# Side-chain changes in a nanobody designed against a GOLD domain-containing protein

The target is a GOLD domain-containing protein from Gammaproteobacteria.

Target sequence: MKTIKKVLPLVAGLVVFIPLSHAHYPILNCTVGNNEKAPHQVRCEASFSNRAKAPNVIMEVYSEDDEVISEGHTDNDSIYTFDRPEGVYFIIMDAGPGHVLEISDEEVVEI

Starting nanobody, numbered sequentially along the chain: EVQLVESGGGLVQPGGSLTLSCAASGSISRIYSMAWYRQAPGKKRELVAGITIRGRTQYMDSVKGRFTISRDNAKNSVYLQMNSLRAEDTAVYYCAARLFRYPSTDYWGQGTLVTVSS

Computed backbone of the complex, before any changes:
Amino acid sequence: MKTIKKVLPLVAGLVVFIPLSHAHYPILNCTVGNNEKAPHQVRCEASFSNRAKAPNVIMEVYSEDDEVISEGHTDNDSIYTFDRPEGVYFIIMDAGPGHVLEISDEEVVEI
Amino acid sequence: EVQLVESGGGLVQPGGSLTLSCAASGSISRIYSMAWYRQAPGKKRELVAGITIRGRTQYMDSVKGRFTISRDNAKNSVYLQMNSLRAEDTAVYYCAARLFRYPSTDYWGQGTLVTVSS
């Protein structure tokens, strides 16, 4: 399990005994079937665990072979849409180093 | 298992330049992003710059225009060109990497010391 060889100055993670800073991490909720006129369009809503909105956040969709299928940013409503790929895919929400979320196509909910 | 090894730190005069390098080795799945962090004595570790596999970069405000991050995907390496160095840039610099998919976690190097002193 512990295959990480180095992280070790983080015994100085005793700094952690100061009141913990706010832990916030990216959240992504994706559905398909929201719009009868675009029934194959996947719609993703982005946010953070501290309830912050996530506009203009990097979004990338990758194939099973790690080729990019779709890329762009969430809009002002924190929404990103893309055409549902035919095969296996995964979705990356990238709000910067330490704030990257990956979800599989199996986490996309059909409505 | 992945290991990250930093190099290029040292002592430099204010206004000088250094290039930091970090190479990833081991049984490596594809690396999504690499980044440089730094920690000065008595301070919290902070992000300096990051770069994704697609070449998208981010910089902390105080280093914009002075530092440049770059990456060589074939060598699984990341570089930080540091120009116009200031005393406040003195810190231990750490390389970090995030891989695609599995395991979805950050890997860290041992750190390399940069001292900016007249």

Every structure described here, like every gain, loss and neutral effect, is a computational estimate rather than a measurement.

## The binding loops and the target's acidic residues

The first step combines R30Y and A35Y in the binder's CDR1 with R101G in CDR3, and its predicted effect on binding is highly unfavorable. In the starting design, Arg30 and Arg101 both form salt bridges with target Asp66, while Ala35 only grazes target Pro97. Arg101 also hydrogen-bonds to the target's Glu64 backbone and lies against its Phe90 and Glu102. The variant cannot be placed reliably on the target. Lost charge pairing is a plausible cause, although no single mutation can be blamed, and the starting design remains the current lead.

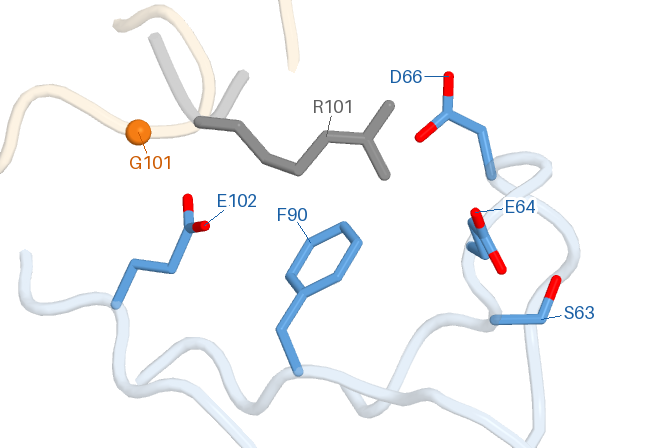
R101G beside target Glu64, Asp66, Phe90 and Glu102, with the old side chain in gray, the new residue in orange and the target's residues in blue. Only one of the repeated predictions is pictured each time, with dashes for its possible hydrogen bonds; only those that persist from model to model count as bonds in the text.

If I53S, R54L and R56S are introduced into CDR2, binding is expected to weaken greatly. Ile53 makes only glancing contact with target Tyr62, but Arg54 pairs with target Glu60 and Glu71, and Arg56 with target Glu60 and Asp94. Leucine and serine offer these carboxylates no opposing charge, which may be why this combination yields no well-defined complex. It is not retained.

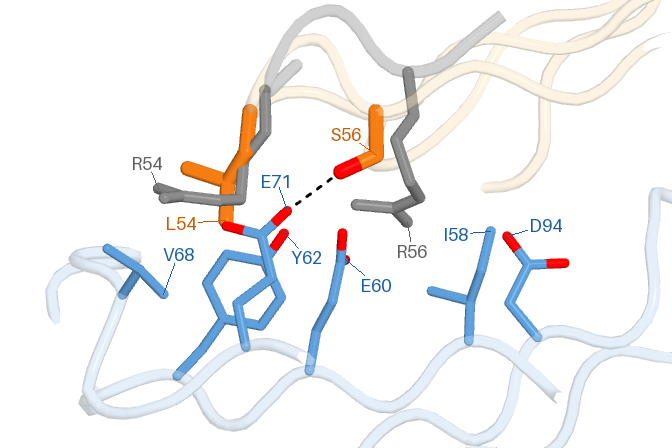
R54L and R56S among target Ile58, Glu60, Tyr62, Glu71 and Asp94.

Here R56S is examined alone. Predicted binding is sharply diminished by it, and the current lead stands. Besides forming salt bridges, Arg56 rests against target Ile58. Serine is short and neutral, and the variant has no dependable bound position. With the rest of CDR2 as it is in the starting design, the reach or charge of arginine appears to be needed.

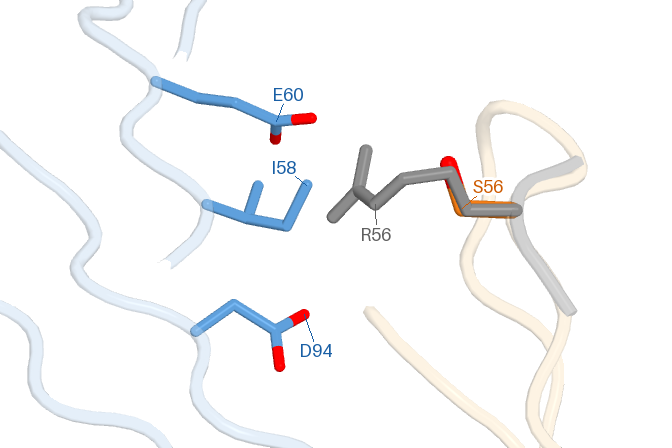
R56S, with the variant overlaid on the earlier design's pose, near target Ile58, Glu60 and Asp94.

With F100L in place in CDR3, the binder is predicted to underperform the current lead by a wide margin. Phe100 sits on a hydrophobic patch formed by target Tyr62, Phe90 and Ile92. Leucine is also nonpolar, but it is smaller and lacks a flat ring, so it probably covers this patch less well. Its actual contacts are uncertain because the modelled complex is poorly defined, and Phe100 stays.

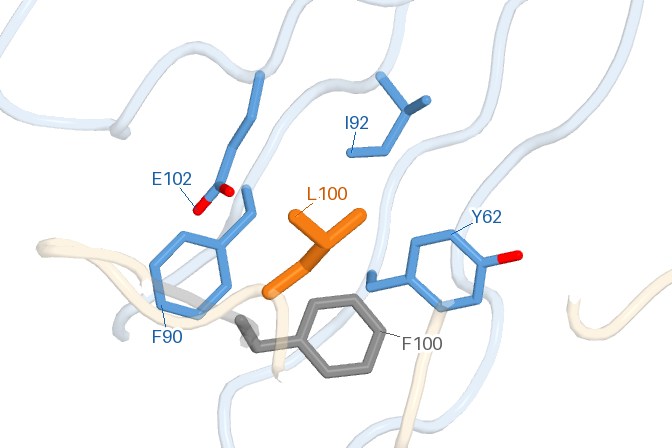
F100L with target Tyr62, Phe90, Ile92 and Glu102.

A variant carrying R101G, D106F and Y107N, all in CDR3, is built from the current lead. It is modelled as the weaker binder and is set aside. Asp106 only brushes target Ile4, and Tyr107 has no consistent partner, so removing the Arg101 side chain from target Asp66 and Phe90 is the most evident cost. This remains an inference, since the mutations arrive together and the variant's placement is unreliable.

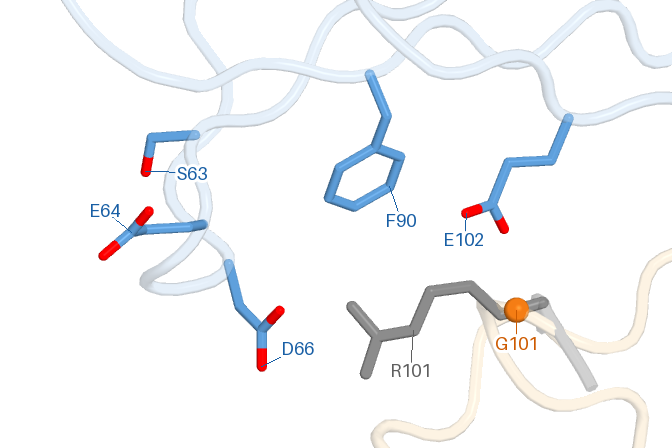
R101G in the vicinity of target Ser63, Glu64, Asp66, Phe90 and Glu102.

The computed consequence of R54E, R56Y and R101H together is severely weakened binding. Each removes an arginine that pairs with acidic target residues, and no convincing complex emerges. Glu54 would bring negative charge toward target Glu60 and Glu71, while tyrosine and a mostly neutral histidine are poor substitutes in a salt bridge. An electrostatic mismatch is the likely explanation, and the current lead is unchanged.

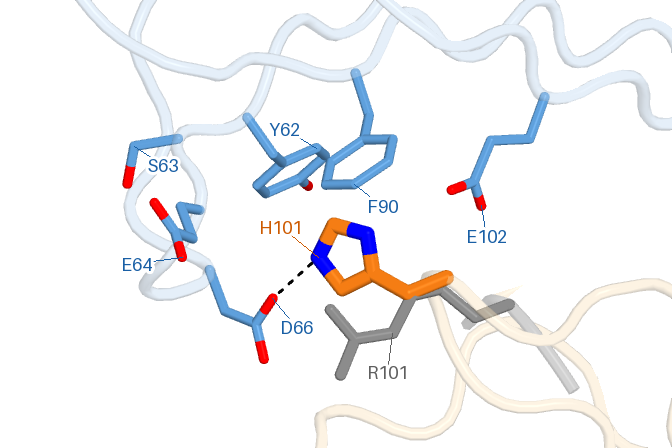
R101H alongside target Tyr62, Glu64, Asp66, Phe90 and Glu102.

For P103L in CDR3, the prediction is unfavorable. Pro103 has no sustained contact with the target, yet the leucine variant lacks a well-defined binding mode, so the contacts do not explain the result. Proline restricts the backbone and may help to position the nearby binder residues Phe100 and Arg101. It is kept.

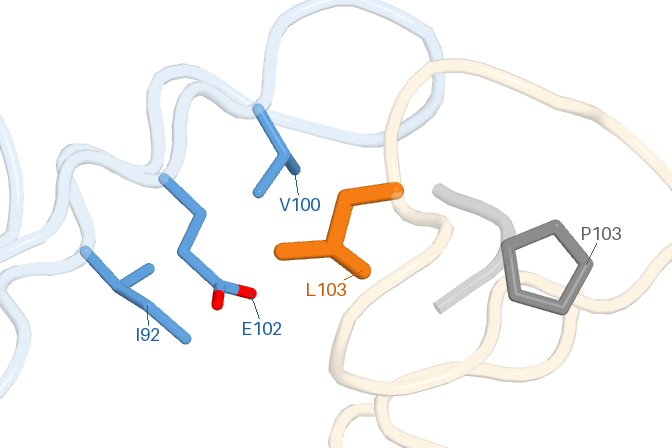
P103L, superimposed on the earlier design's pose, with target Ile92, Val100 and Glu102.

## CDR2 and CDR1 around target Tyr62 and Asp66

If I53K, R54G and R56S are introduced into CDR2, binding is expected to improve greatly, and this variant becomes the current lead. Where Ile53 hardly reached target Tyr62, Lys53 lies against the ring, hydrogen-bonds to the backbone of target Asp66 and forms a salt bridge with target Glu67. The arginine salt bridges give way to hydrogen bonds, from the Gly54 backbone to target Tyr62 and from Ser56 to target Glu60. Ser56 also maintains contact with target Ile58.

The binder shifts on the target as well. Its Thr52 now engages target Glu60 and its Tyr32 meets target Tyr62, while its Tyr32 and Arg98 both leave target Val100. R56S was damaging alone and alongside I53S and R54L, so its effect evidently depends on its neighbors. Small residues at 54 and 56 may let the loop settle against the target's strands while lysine anchors it, but the gain belongs to the combination.

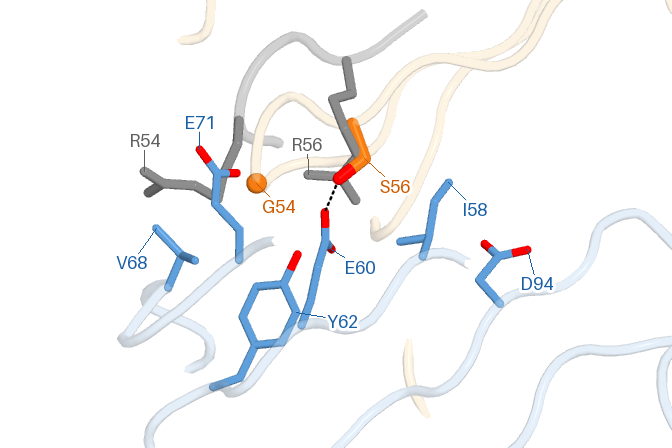
R54G and R56S with target Ile58, Glu60, Tyr62, Val68, Glu71 and Asp94.

Here Y32H, in CDR1, is examined. Modelled binding is greatly diminished by it. In the current lead, Tyr32 lies against target Tyr62, Ile92 and Asp94 and hydrogen-bonds to that aspartate. Histidine is aromatic and can form hydrogen bonds, but it is shorter and more polar, and probably cannot fill both roles here. The variant finds no reliable orientation and is dropped.

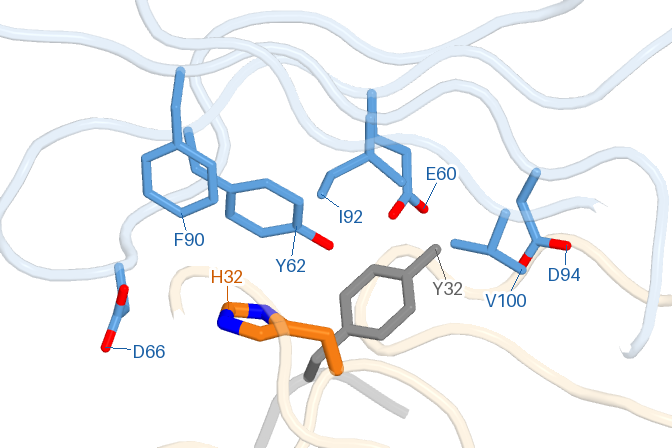
Y32H amid target Glu60, Tyr62, Ile92, Asp94 and Val100.

With Y32D in place, the binder falls far below the current lead in predicted binding, and its bound geometry is unresolved. Aspartate removes the ring altogether and would set a negative charge near target Asp94. Together with the histidine result, this suggests that the site suits a large aromatic residue with a hydrogen-bond donor at its tip. Tyr32 is retained.

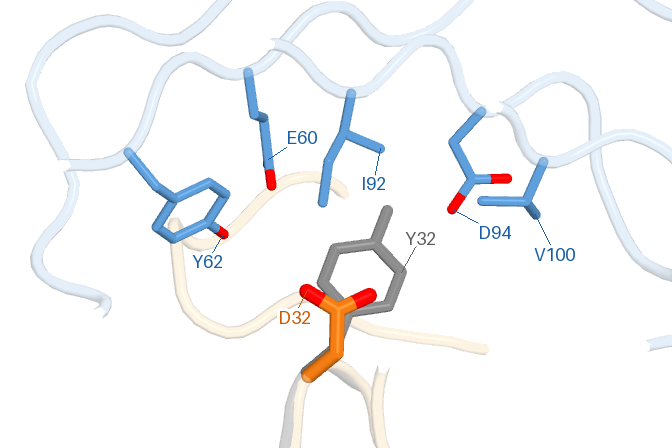
Y32D, laid onto the earlier design's pose, near target Glu60, Tyr62, Ile92 and Asp94.

The R30S variant is built from the current lead. It is predicted to be the stronger binder and is carried forward as the current lead. Although Arg30 in CDR1 paired with target Asp66 in the starting design, it has no steady partner after the CDR2 mutations. Ser30 only skims Asp66, so direct contacts do not account for the gain. Removing a long, flexible side chain that is no longer engaged may ease the fit at this edge.

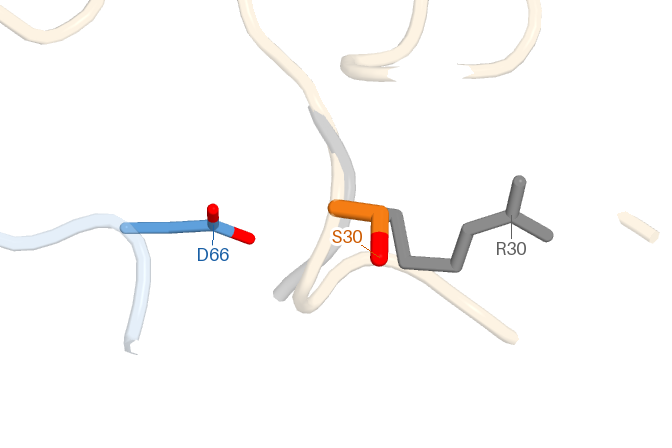
R30S next to target Asp66.

## The target's strand surface and its margins

The predicted consequence of K53L and Q58N in CDR2, combined with F100L in CDR3, is weakened binding, and none is adopted. Leu53 still rests on target Tyr62 but loses the hydrogen bond to the Asp66 backbone. Asn58 lacks the contact that Gln58 makes with target Ile58, and Leu100 keeps target Tyr62, Asp66 and Phe90 but loses Ile92. Elsewhere, binder Thr52 stops packing against target Glu60. Binder Ser30 gains a hydrogen bond and packing with target Asp66, apparently too little to offset these losses.

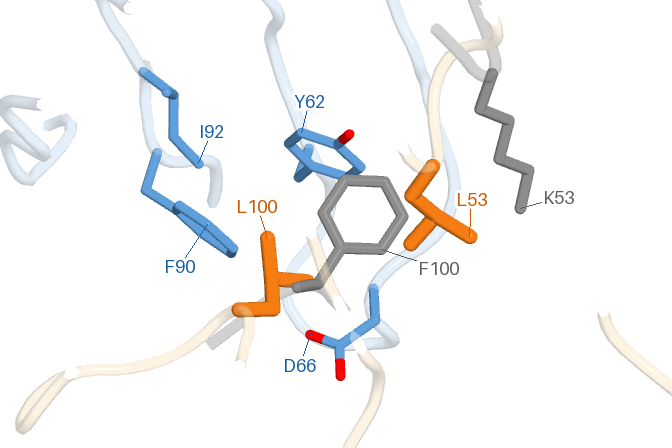
F100L and K53L with target Tyr62, Asp66, Phe90 and Ile92.

For Y32V, G54M and F100Y, one in each CDR, the computed effect is highly unfavorable, and the current lead is kept. With no trustworthy model of the complex, the causes can only be inferred. Valine cannot reproduce the hydrogen bond from Tyr32 to target Asp94, methionine adds bulk where the Gly54 backbone meets target Tyr62, and Tyr100 brings a hydroxyl to a largely hydrophobic patch. The earlier Tyr32 mutations make Y32V a suspect without clearing the other two.

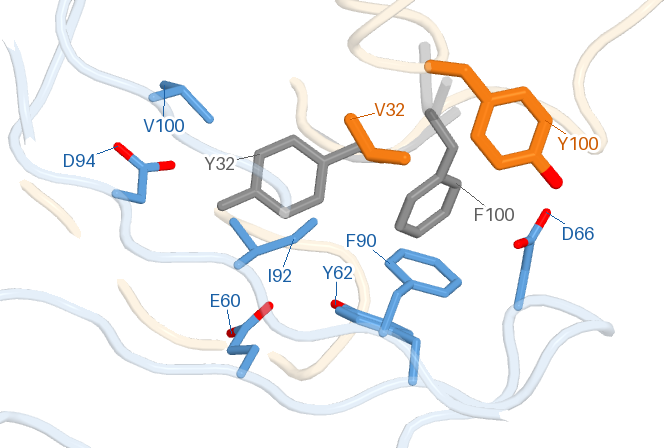
F100Y and Y32V, overlaid on the earlier design's pose, with target Tyr62, Asp66, Phe90, Ile92 and Asp94.

If Q58N is introduced by itself, binding is expected to weaken. Asparagine retains the amide of Gln58 but is one methylene shorter, and the steady contact with target Ile58 disappears. This mutation may therefore have contributed to the loss seen when it accompanied K53L and F100L. Gln58 remains in the current lead.

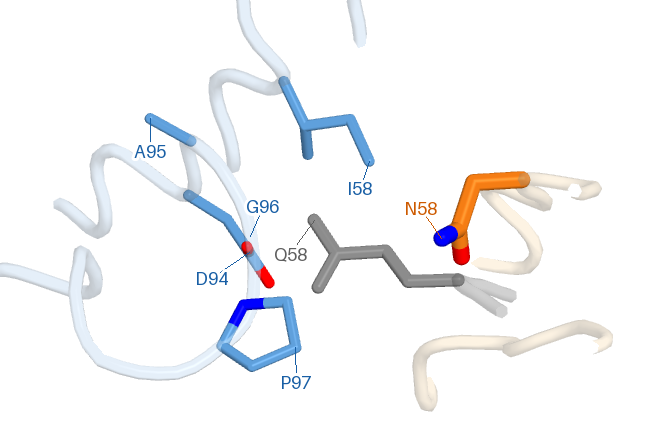
Q58N near target Ile58, Asp94, Ala95, Gly96 and Pro97.

Here Q58Y is examined at the same CDR2 position. Predicted binding is diminished by it, and it is not carried forward. Tyr58 preserves the contact with target Ile58 and adds one with target Pro97, so the contacts alone do not explain the decline. Since both a shorter and a bulkier residue fare worse, glutamine may offer a suitable balance of reach and flexibility.

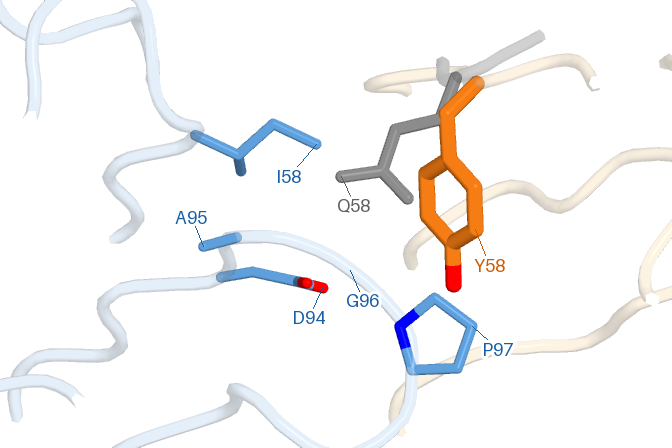
Q58Y near target Ile58, Asp94, Ala95, Gly96 and Pro97.

With T52F in place in CDR2, the binder is computed to underperform the current lead substantially. Thr52 lies against target Glu60 and hydrogen-bonds to it. Phenylalanine has no hydroxyl to offer the carboxylate, and its ring could crowd the neighboring strand residues. Either effect might explain why the variant has no settled position on the target, and threonine stays.

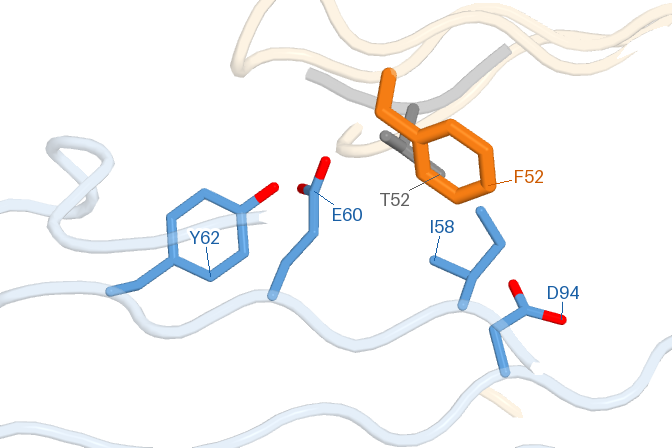
T52F among target Ile58, Glu60, Tyr62 and Asp94.

The S29H variant is built from the current lead. In the prediction it is neither appreciably stronger nor weaker, and Ser29 is kept. Serine and histidine alike make only marginal contact with target Asp66. This CDR1 position seems peripheral enough to accommodate the larger side chain without benefiting from it.

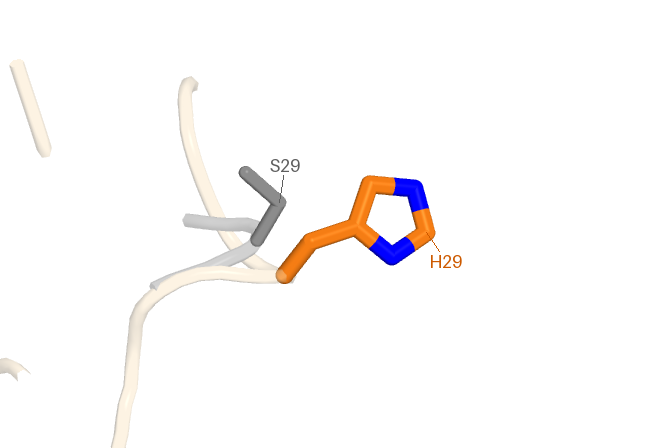
S29H, with no target residue close enough to be drawn.

## The interface as a whole

The best design overall carries R30S, I53K, R54G and R56S. It is predicted to bind far better than the starting nanobody, and its interface is modelled with confidence.

Final sequence: EVQLVESGGGLVQPGGSLTLSCAASGSISSIYSMAWYRQAPGKKRELVAGITKGGSTQYMDSVKGRFTISRDNAKNSVYLQMNSLRAEDTAVYYCAARLFRYPSTDYWGQGTLVTVSS

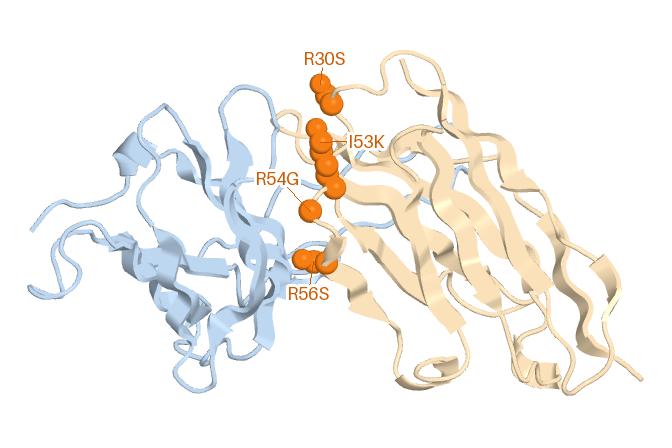
The whole final complex, with the target in pale blue, the binder in pale orange and the side chains that differ from the start as orange spheres.

The predictions favor a binder that covers the target's Tyr62, Phe90 and Ile92 with aromatic side chains. Tyrosine suits binder position 32, where it also hydrogen-bonds to target Asp94, and phenylalanine suits position 100. Beside it, Arg101 pairs with target Asp66 and rests on target Phe90. Every variant lacking this arginine fares worse, although it is never changed alone.

In CDR2, the predictions favor compact residues and hydrogen bonds over the original arginine salt bridges. Thr52 and Ser56 supply small polar side chains to target Glu60, with Ser56 also reaching target Glu71 in the final model. Lys53 lies along target Tyr62 and bonds to the Asp66 backbone, while the Gly54 backbone bonds to that same tyrosine. Lys53, Gly54 and Ser56 are supported only as a set. At the margins, Gln58 meets target Ile58, framework Leu47 meets target Pro97, and serine is preferred to an unpaired arginine at position 30.

The predictions argue against smaller residues at binder positions 32 and 100, a bulky ring at 52, asparagine or tyrosine at 58, and leucine in place of Pro103. They also suggest avoiding acidic side chains opposite the target's carboxylates, and removing an engaged arginine only when other contacts take its place.